# Reading the Surface of an Anti-Sigma Factor Antagonist

What would you do with a serine that sits right beside an aspartate? The target here, an anti-sigma factor antagonist, offers exactly that pair: a small polar side chain next to a negative charge, with a greasy helical surface close by. In this protein family, such a serine is typically the phosphorylation site that controls partner binding.

Target sequence: MAIIQSERDGVFIFKLDGKIIAPDVQELTDVVQNALSQANDSPKLVFDFKDVTGMDSSGLGALMKIYAAIHPLGGTIAVINVNKHVKNLIVMARLITVFRNFESEDEAIWELLNPPPESPQ

The binder is a 67-residue minibinder made of three helices.

Starting binder sequence: SEEEERERERRENAKQIVAFYLEAYKDKDELYEIAREYREISKKLVEDDLKKFFLEMSEELLRKLDQ

Co-folded model of the target and the binder:
Amino acid sequence: MAIIQSERDGVFIFKLDGKIIAPDVQELTDVVQNALSQANDSPKLVFDFKDVTGMDSSGLGALMKIYAAIHPLGGTIAVINVNKHVKNLIVMARLITVFRNFESEDEAIWELLNPPPESPQ
Amino acid sequence: SEEEERERERRENAKQIVAFYLEAYKDKDELYEIAREYREISKKLVEDDLKKFFLEMSEELLRKLDQ
Repeated sequence: MAIIQSERDGVFIFKLDGKIIAPDVQELTDVVQNALSQANDSPKLVFDFKDVTGMDSSGLGALMKIYAAIHPLGGTIAVINVNKHVKNLIVMARLITVFRNFESEDEAIWELLNPPPESPQ
Repeated sequence: SEEEERERERRENAKQIVAFYLEAYKDKDELYEIAREYREISKKLVEDDLKKFFLEMSEELLRKLDQ
């Protein structure tokens, strides 16, 4: 598995390549933990799945470990370019509200930086 | 063994997701329904890893609810 890390507008971007399965998932958690060592309030992470060819329970577990690490800080996660298999895993595990799905990097960054305005409801 | 380690990791991952639901959902009836859905999903899945994973999430959720 290969991971290309970048940052845009204060949003961390991780482009994933290959299969997100054990033992390779340790590299994903390590890369993300290293990026978060500069921890700020409300870290915003985008995972790009364009070149992801598969994911299993260890892959889903790694994403949940990352979420658990940032959630106390107010952090949020978006996923983009997910294929049908990955999307079905997220839906079946009832994690669609945790891993917000967008169609592009631009959309994901905009949505994470521009949360819905507070409503009187 | 390598297989035993993979099974332990799968169980730990299942426990982490279940812990999220136990904090997110306060209604026991909803949590029982989630456990039932995970078991039904497990029955329909073909891939051994994912089948075991959803079953483990269902069983862990039921264990916590029955405490």

Structures and binding changes alike are a computational model's predictions; nothing here was observed in an experiment.

The serine is the target's S57, and its neighbor is D56. In the starting model, the binder's D49, on helix 3, hydrogen-bonds to S57 while sitting close to D56, a like charge. Helix 1 covers the target's L60, M64 and Y67, and helix 2 reaches A93 and R94. Each mutant below is compared with the current lead, the best design so far.

## 1. Q16→L

Q16 lies on helix 1, against the target's K65. What happens if this polar side chain becomes a greasy one? The Q16→L mutant is more likely to bind, by the model, and becomes the current lead. L16 keeps the contact with K65 and adds one with M64. A plausible reason is that a nonpolar side chain suits M64 better than an amide does.

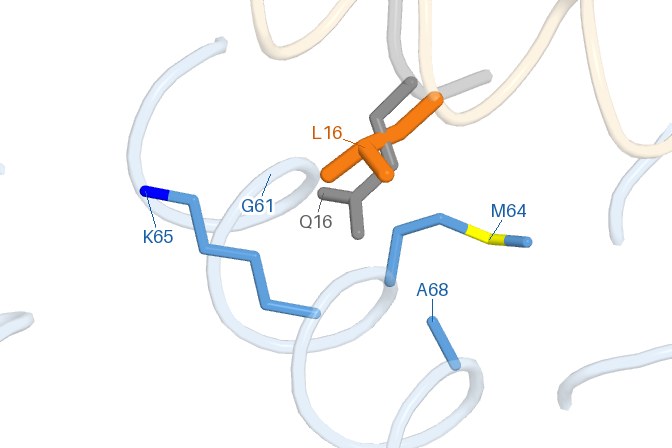
Q16→L near the target's G61, M64, K65 and A68; the old side chain is gray, the new one orange and the target's residues blue. Dashes in these pictures mark polar contacts in a single prediction; the description keeps to bonds found in a majority of the models.

## 2. R6→E

Near the start of helix 1, R6 has no lasting contact with the target. Does reversing its charge matter? The predicted effect is close to nil, so the lead stays. E6 finds no lasting contact either, which probably explains the flat result. The binder's F20 does gain contact with L95, with no visible benefit.

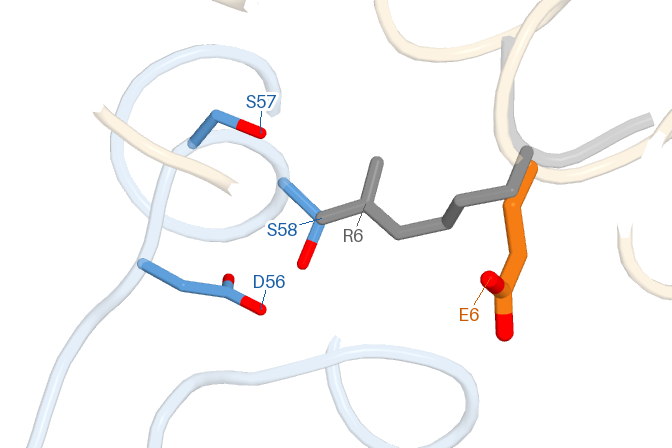
R6→E, with the target's D56, S57 and S58.

## 3. L45→M/D49→E

Now two substitutions together: L45, in a loop near the target's M92, becomes methionine, and D49 becomes glutamate, the same charge on a longer side chain. Is charge all that counts? This mutant is far less likely to bind, by the model, and is dropped. M45 touches M92 more firmly than L45 did. E49 still bonds to S57 but loses the hydrogen bond to its backbone, and L50 loses L89. The lost bond may be the cause, though the pairing leaves that unproven.

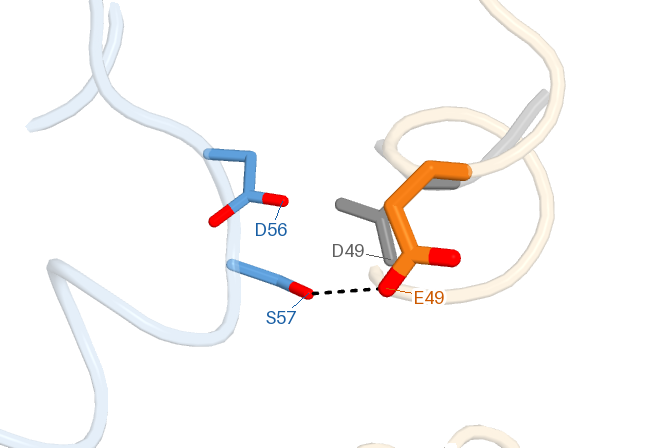
D49→E beside the target's D56 and S57.

## 4. R39→K

R39, on helix 2, points at nothing on the target. Would lysine, also positive, change anything? In silico, the mutant and the current lead are about level, and the lead stays. Neither side chain makes a lasting contact, so a neutral result is what one would expect.

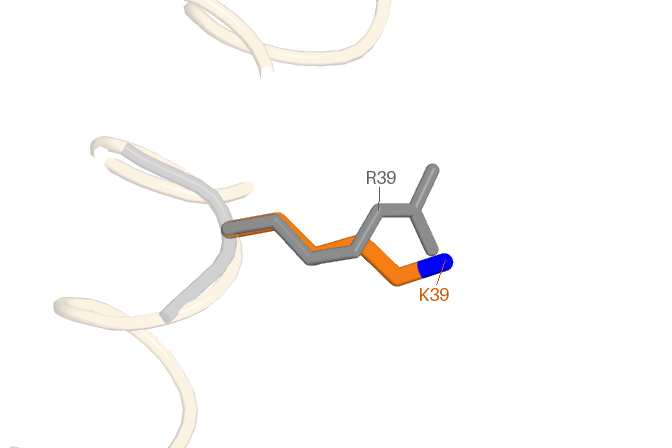
R39→K, with no target residue close enough to be drawn.

## 5. Y21→L/Y38→L

Two tyrosines, Y21 on helix 1 and Y38 on helix 2, hydrogen-bond through their side chains to the target's backbone: Y21 at A93 and R94, Y38 at A93. Can leucines stand in for both? The mutant underperforms the current lead in silico and is set aside. Both leucines lose all lasting contact. Leucine has neither a hydroxyl nor a ring, which probably accounts for the loss, but the two positions can't be separated here.

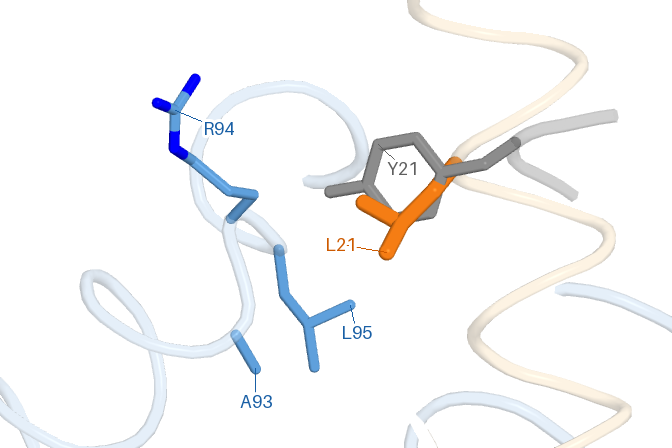
Y21→L near the target's A93, R94 and L95.

## 6. E23→Y

E23 is on helix 1, away from the target. Does an aromatic ring there find something to hold? No real change is predicted, and the lead is kept. Y23 makes no lasting contact, just like E23. An aromatic side chain presumably helps only where there is a surface to meet it.

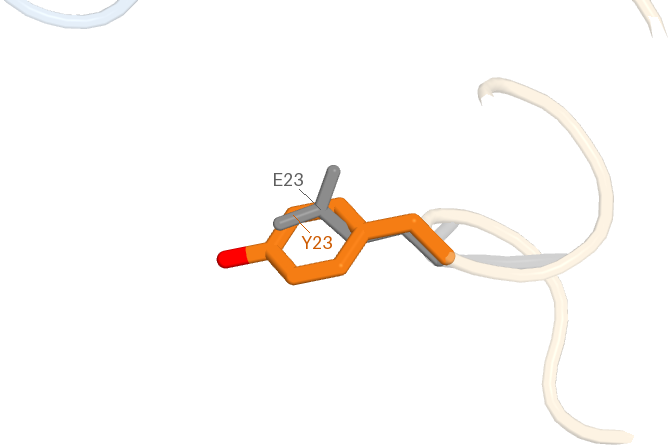
E23→Y, with no target residue close enough to be drawn.

## 7. Y21→W/F53→R

Back to Y21, this time with a larger aromatic, while F53 on helix 3, resting on the target's S57 and L60, becomes arginine. How does the pair do? The predicted effect is strongly negative, and the lead stands. The model can't place either new side chain reliably, so there are no new contacts to read. Putting a charge where F53 met L60 is a likely problem, but the tryptophan's share is unknown.

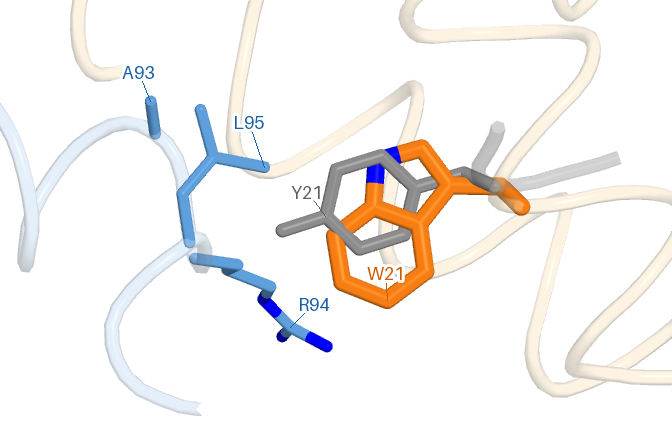
Y21→W near the target's A93, R94 and L95.

## 8. L16→F/D49→E

If leucine works at 16, does a bigger phenylalanine work too? It is tried with D49→E. By the model, this mutant is much less likely to bind, and it goes no further. F16 trades M64 for A68 and keeps K65, while N13 gains a hydrogen bond to K65. E49 loses both hydrogen bonds at S57. That loss is the likelier culprit, although F16 may contribute.

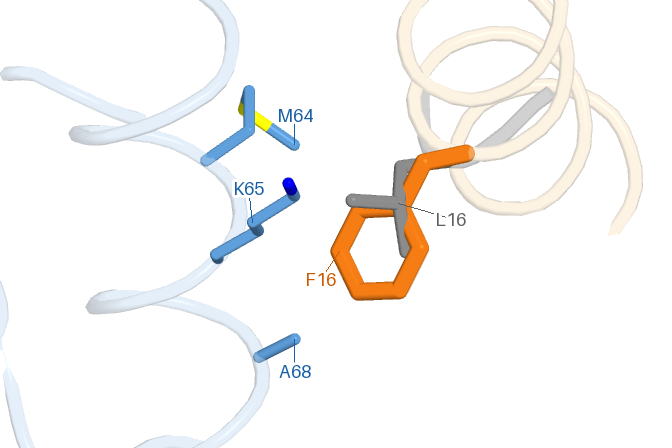
L16→F near the target's M64, K65 and A68.

## 9. I34→W/D49→N

I34, on helix 2, leans on the target's R94. Here it becomes tryptophan, and D49 becomes asparagine, which is similar in size but uncharged. Is the charge at 49 dispensable? The mutant falls far behind the current lead in silico, and the lead is unchanged. W34 keeps its contact with R94, but N49 loses both hydrogen bonds at S57, and Y38 loses its packing against A93. The missing bonds at 49 are a reasonable suspect, not a proven one.

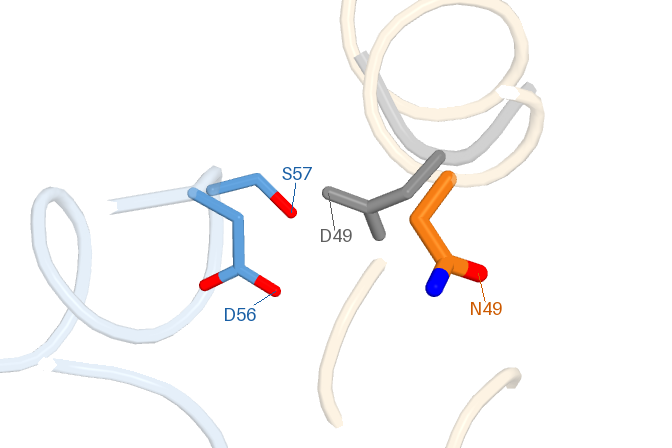
D49→N beside the target's D56 and S57.

## 10. L16→G/L50→I

What if position 16 loses its side chain altogether, while L50, on helix 3, changes only its branching? This mutant is far less likely to bind, by the model, and the lead remains. G16 touches nothing lasting, whereas I50 keeps L50's contacts with D56, S57 and L89. The contacts therefore point toward glycine, which has no side chain to cover M64, but the two substitutions were made together.

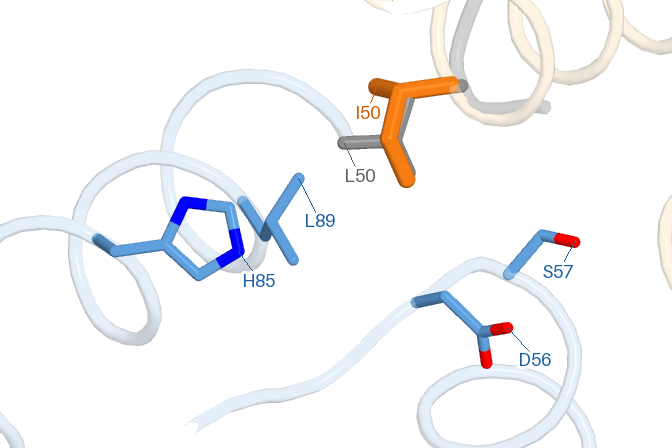
L50→I near the target's D56, S57, H85 and L89.

## 11. E9→R/F54→R

E9, on helix 1, only grazes A22, V25 and S58, while F54, on helix 3, sits firmly against M92 and A93. What if both become arginine? A large negative effect is predicted, and the lead is kept. Neither arginine can be placed with confidence. A charge replacing an aromatic ring beside M92 is a probable cause, but E9→R can't be cleared.

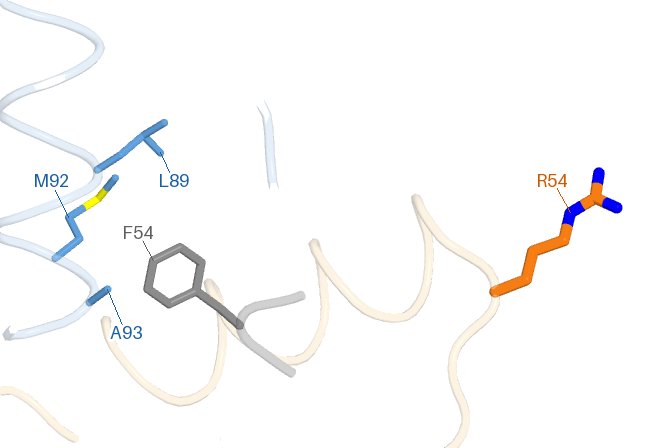
F54→R near the target's L89, M92 and A93, with the variant laid onto the earlier design's pose.

## 12. E9→D/Y21→F

Y21 returns, now losing only its hydroxyl, while E9 becomes the shorter aspartate. Does giving up hydrogen bonds to A93 and R94 cost the design? The mutant outperforms the current lead in silico and replaces it, so both D9 and F21 carry forward. F21 still packs against R94 and L95, F20 gains L95, and D9 makes no lasting contact. Perhaps the ring matters more than the hydroxyl, though the gain belongs to the pair.

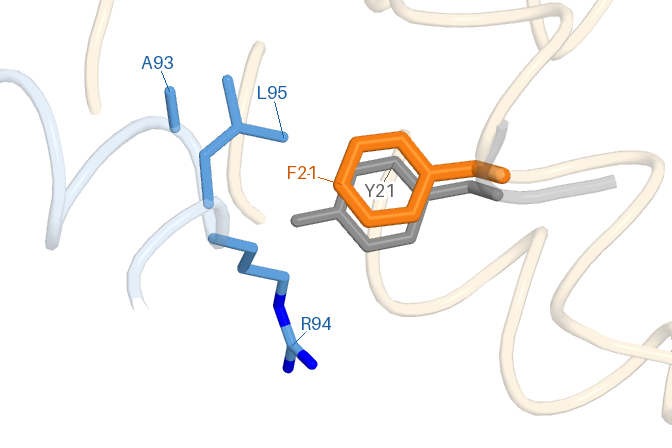
Y21→F near the target's A93, R94 and L95.

## 13. E7→D/D9→E

Was D9 important? This mutant puts glutamate back at 9 and shortens E7, a neighbor with no lasting contact. The prediction hardly moves, so the lead keeps D9. E9 again only grazes A22, and R6 gains a salt bridge with D56 that brings no evident benefit. Swapping one acid for another at this edge probably changes little, which hints that F21 mattered more in the previous mutant.

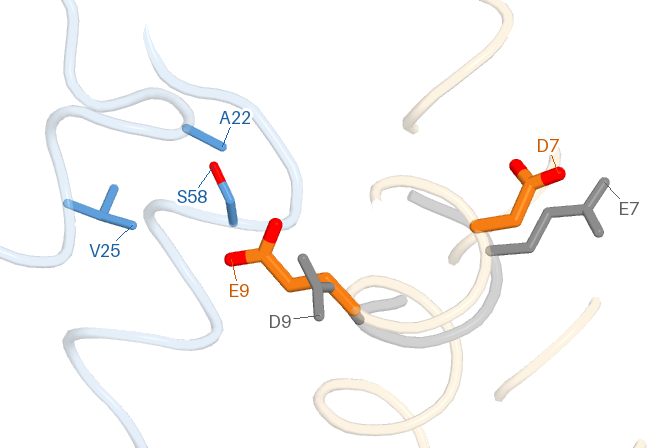
D9→E and E7→D near the target's A22, V25 and S58.

## 14. R10→L/L16→F

Phenylalanine gets another chance at 16, now beside R10→L on helix 1. Does it fare better without a change at D49? The mutant is still less likely to bind, by the model, and is not adopted. F16 holds M64 and K65 and adds A68, yet I17 loses L60 and L95, and L50 loses S57. The larger ring may disturb its neighbors, but R10→L could also play a part.

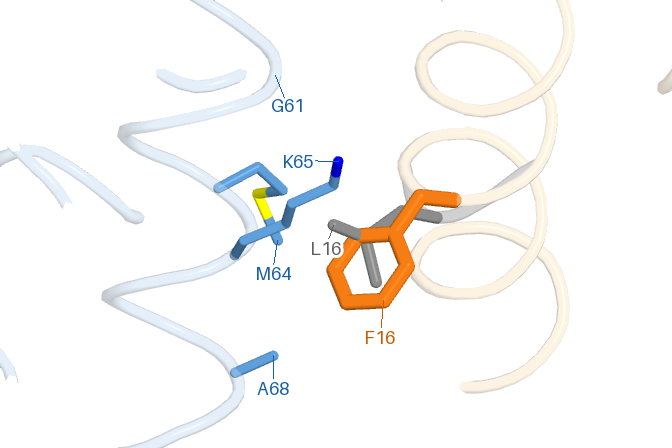
L16→F near the target's G61, M64, K65 and A68.

## 15. N13→D

N13, on helix 1, sits against the target's G61, with the positive K65 nearby. Does a negative charge here pay off? The model sees no meaningful difference, and the lead keeps N13. D13 stays against G61 and does form a salt bridge with K65. The contacts alone don't explain why this adds nothing.

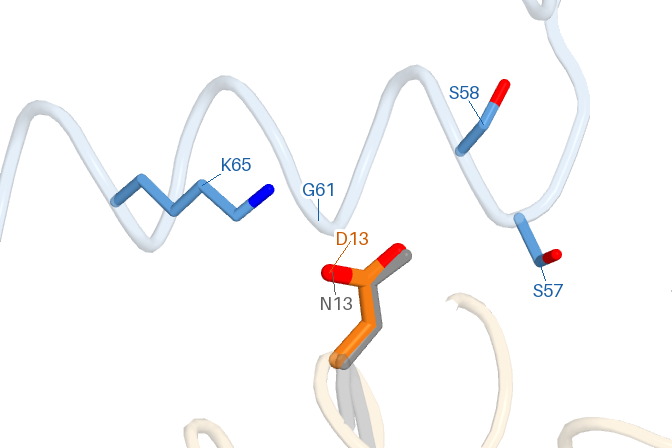
N13→D near the target's S57, S58, G61 and K65.

## 16. F54→M

Finally F54, tested alone, becomes methionine: still greasy, but flexible and without a ring. Is greasiness enough? The mutant underperforms the current lead in silico, and F54 stays. M54 keeps M92 but loses L89 and A93. F53 and M57 pick up contacts with L60 and A93, while I17 loses L60. The flat aromatic ring probably covers this patch better.

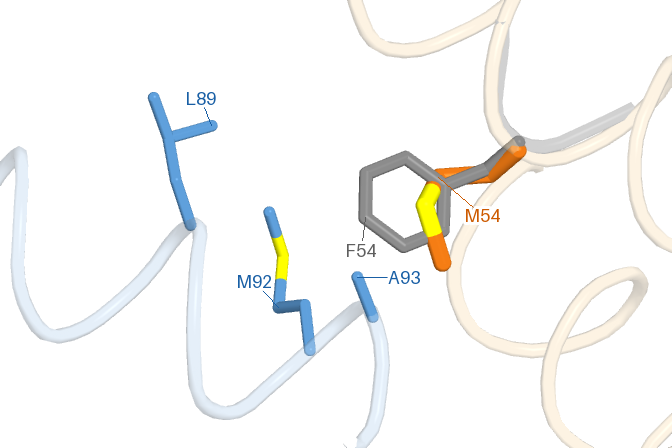
F54→M near the target's L89, M92 and A93.

The best design overall therefore carries Q16→L, E9→D and Y21→F, and is predicted to bind far better than the start.

Final binder sequence: SEEEERERDRRENAKLIVAFFLEAYKDKDELYEIAREYREISKKLVEDDLKKFFLEMSEELLRKLDQ

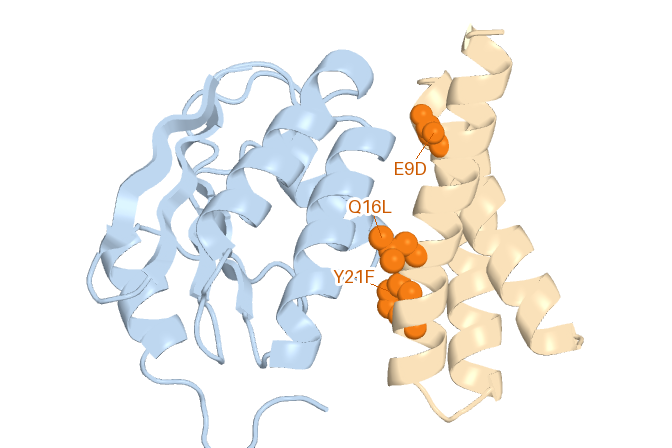
The whole final complex, target pale blue and binder pale orange, with the side chains that differ from the start as orange spheres.

## What this target wants from a binder

The predictions favor a greasy helix 1 against M64, K65 and L95. At 16, leucine beats glutamine on its own; glycine and phenylalanine appear only in losing pairs, so the case against them is weaker. At 21, an aromatic ring looks useful and its hydroxyl dispensable: phenylalanine came with a gain, while leucine and tryptophan fell in pairs.

On helix 3, F54 has the clearest support, since methionine alone does worse. F53 also seems best left aromatic, because arginine at either position came with a heavy predicted loss. D49 looks valuable for its bonds at S57, even beside D56: every mutant that changed it, to glutamate or asparagine, fell far behind, though always with a partner.

Elsewhere there is freedom. Positions 6, 23 and 39 tolerate change, and 13 accepts asparagine or aspartate. The predictions favor spending effort where a side chain meets the target, and avoiding charge on the greasy patch around L89, M92 and A93.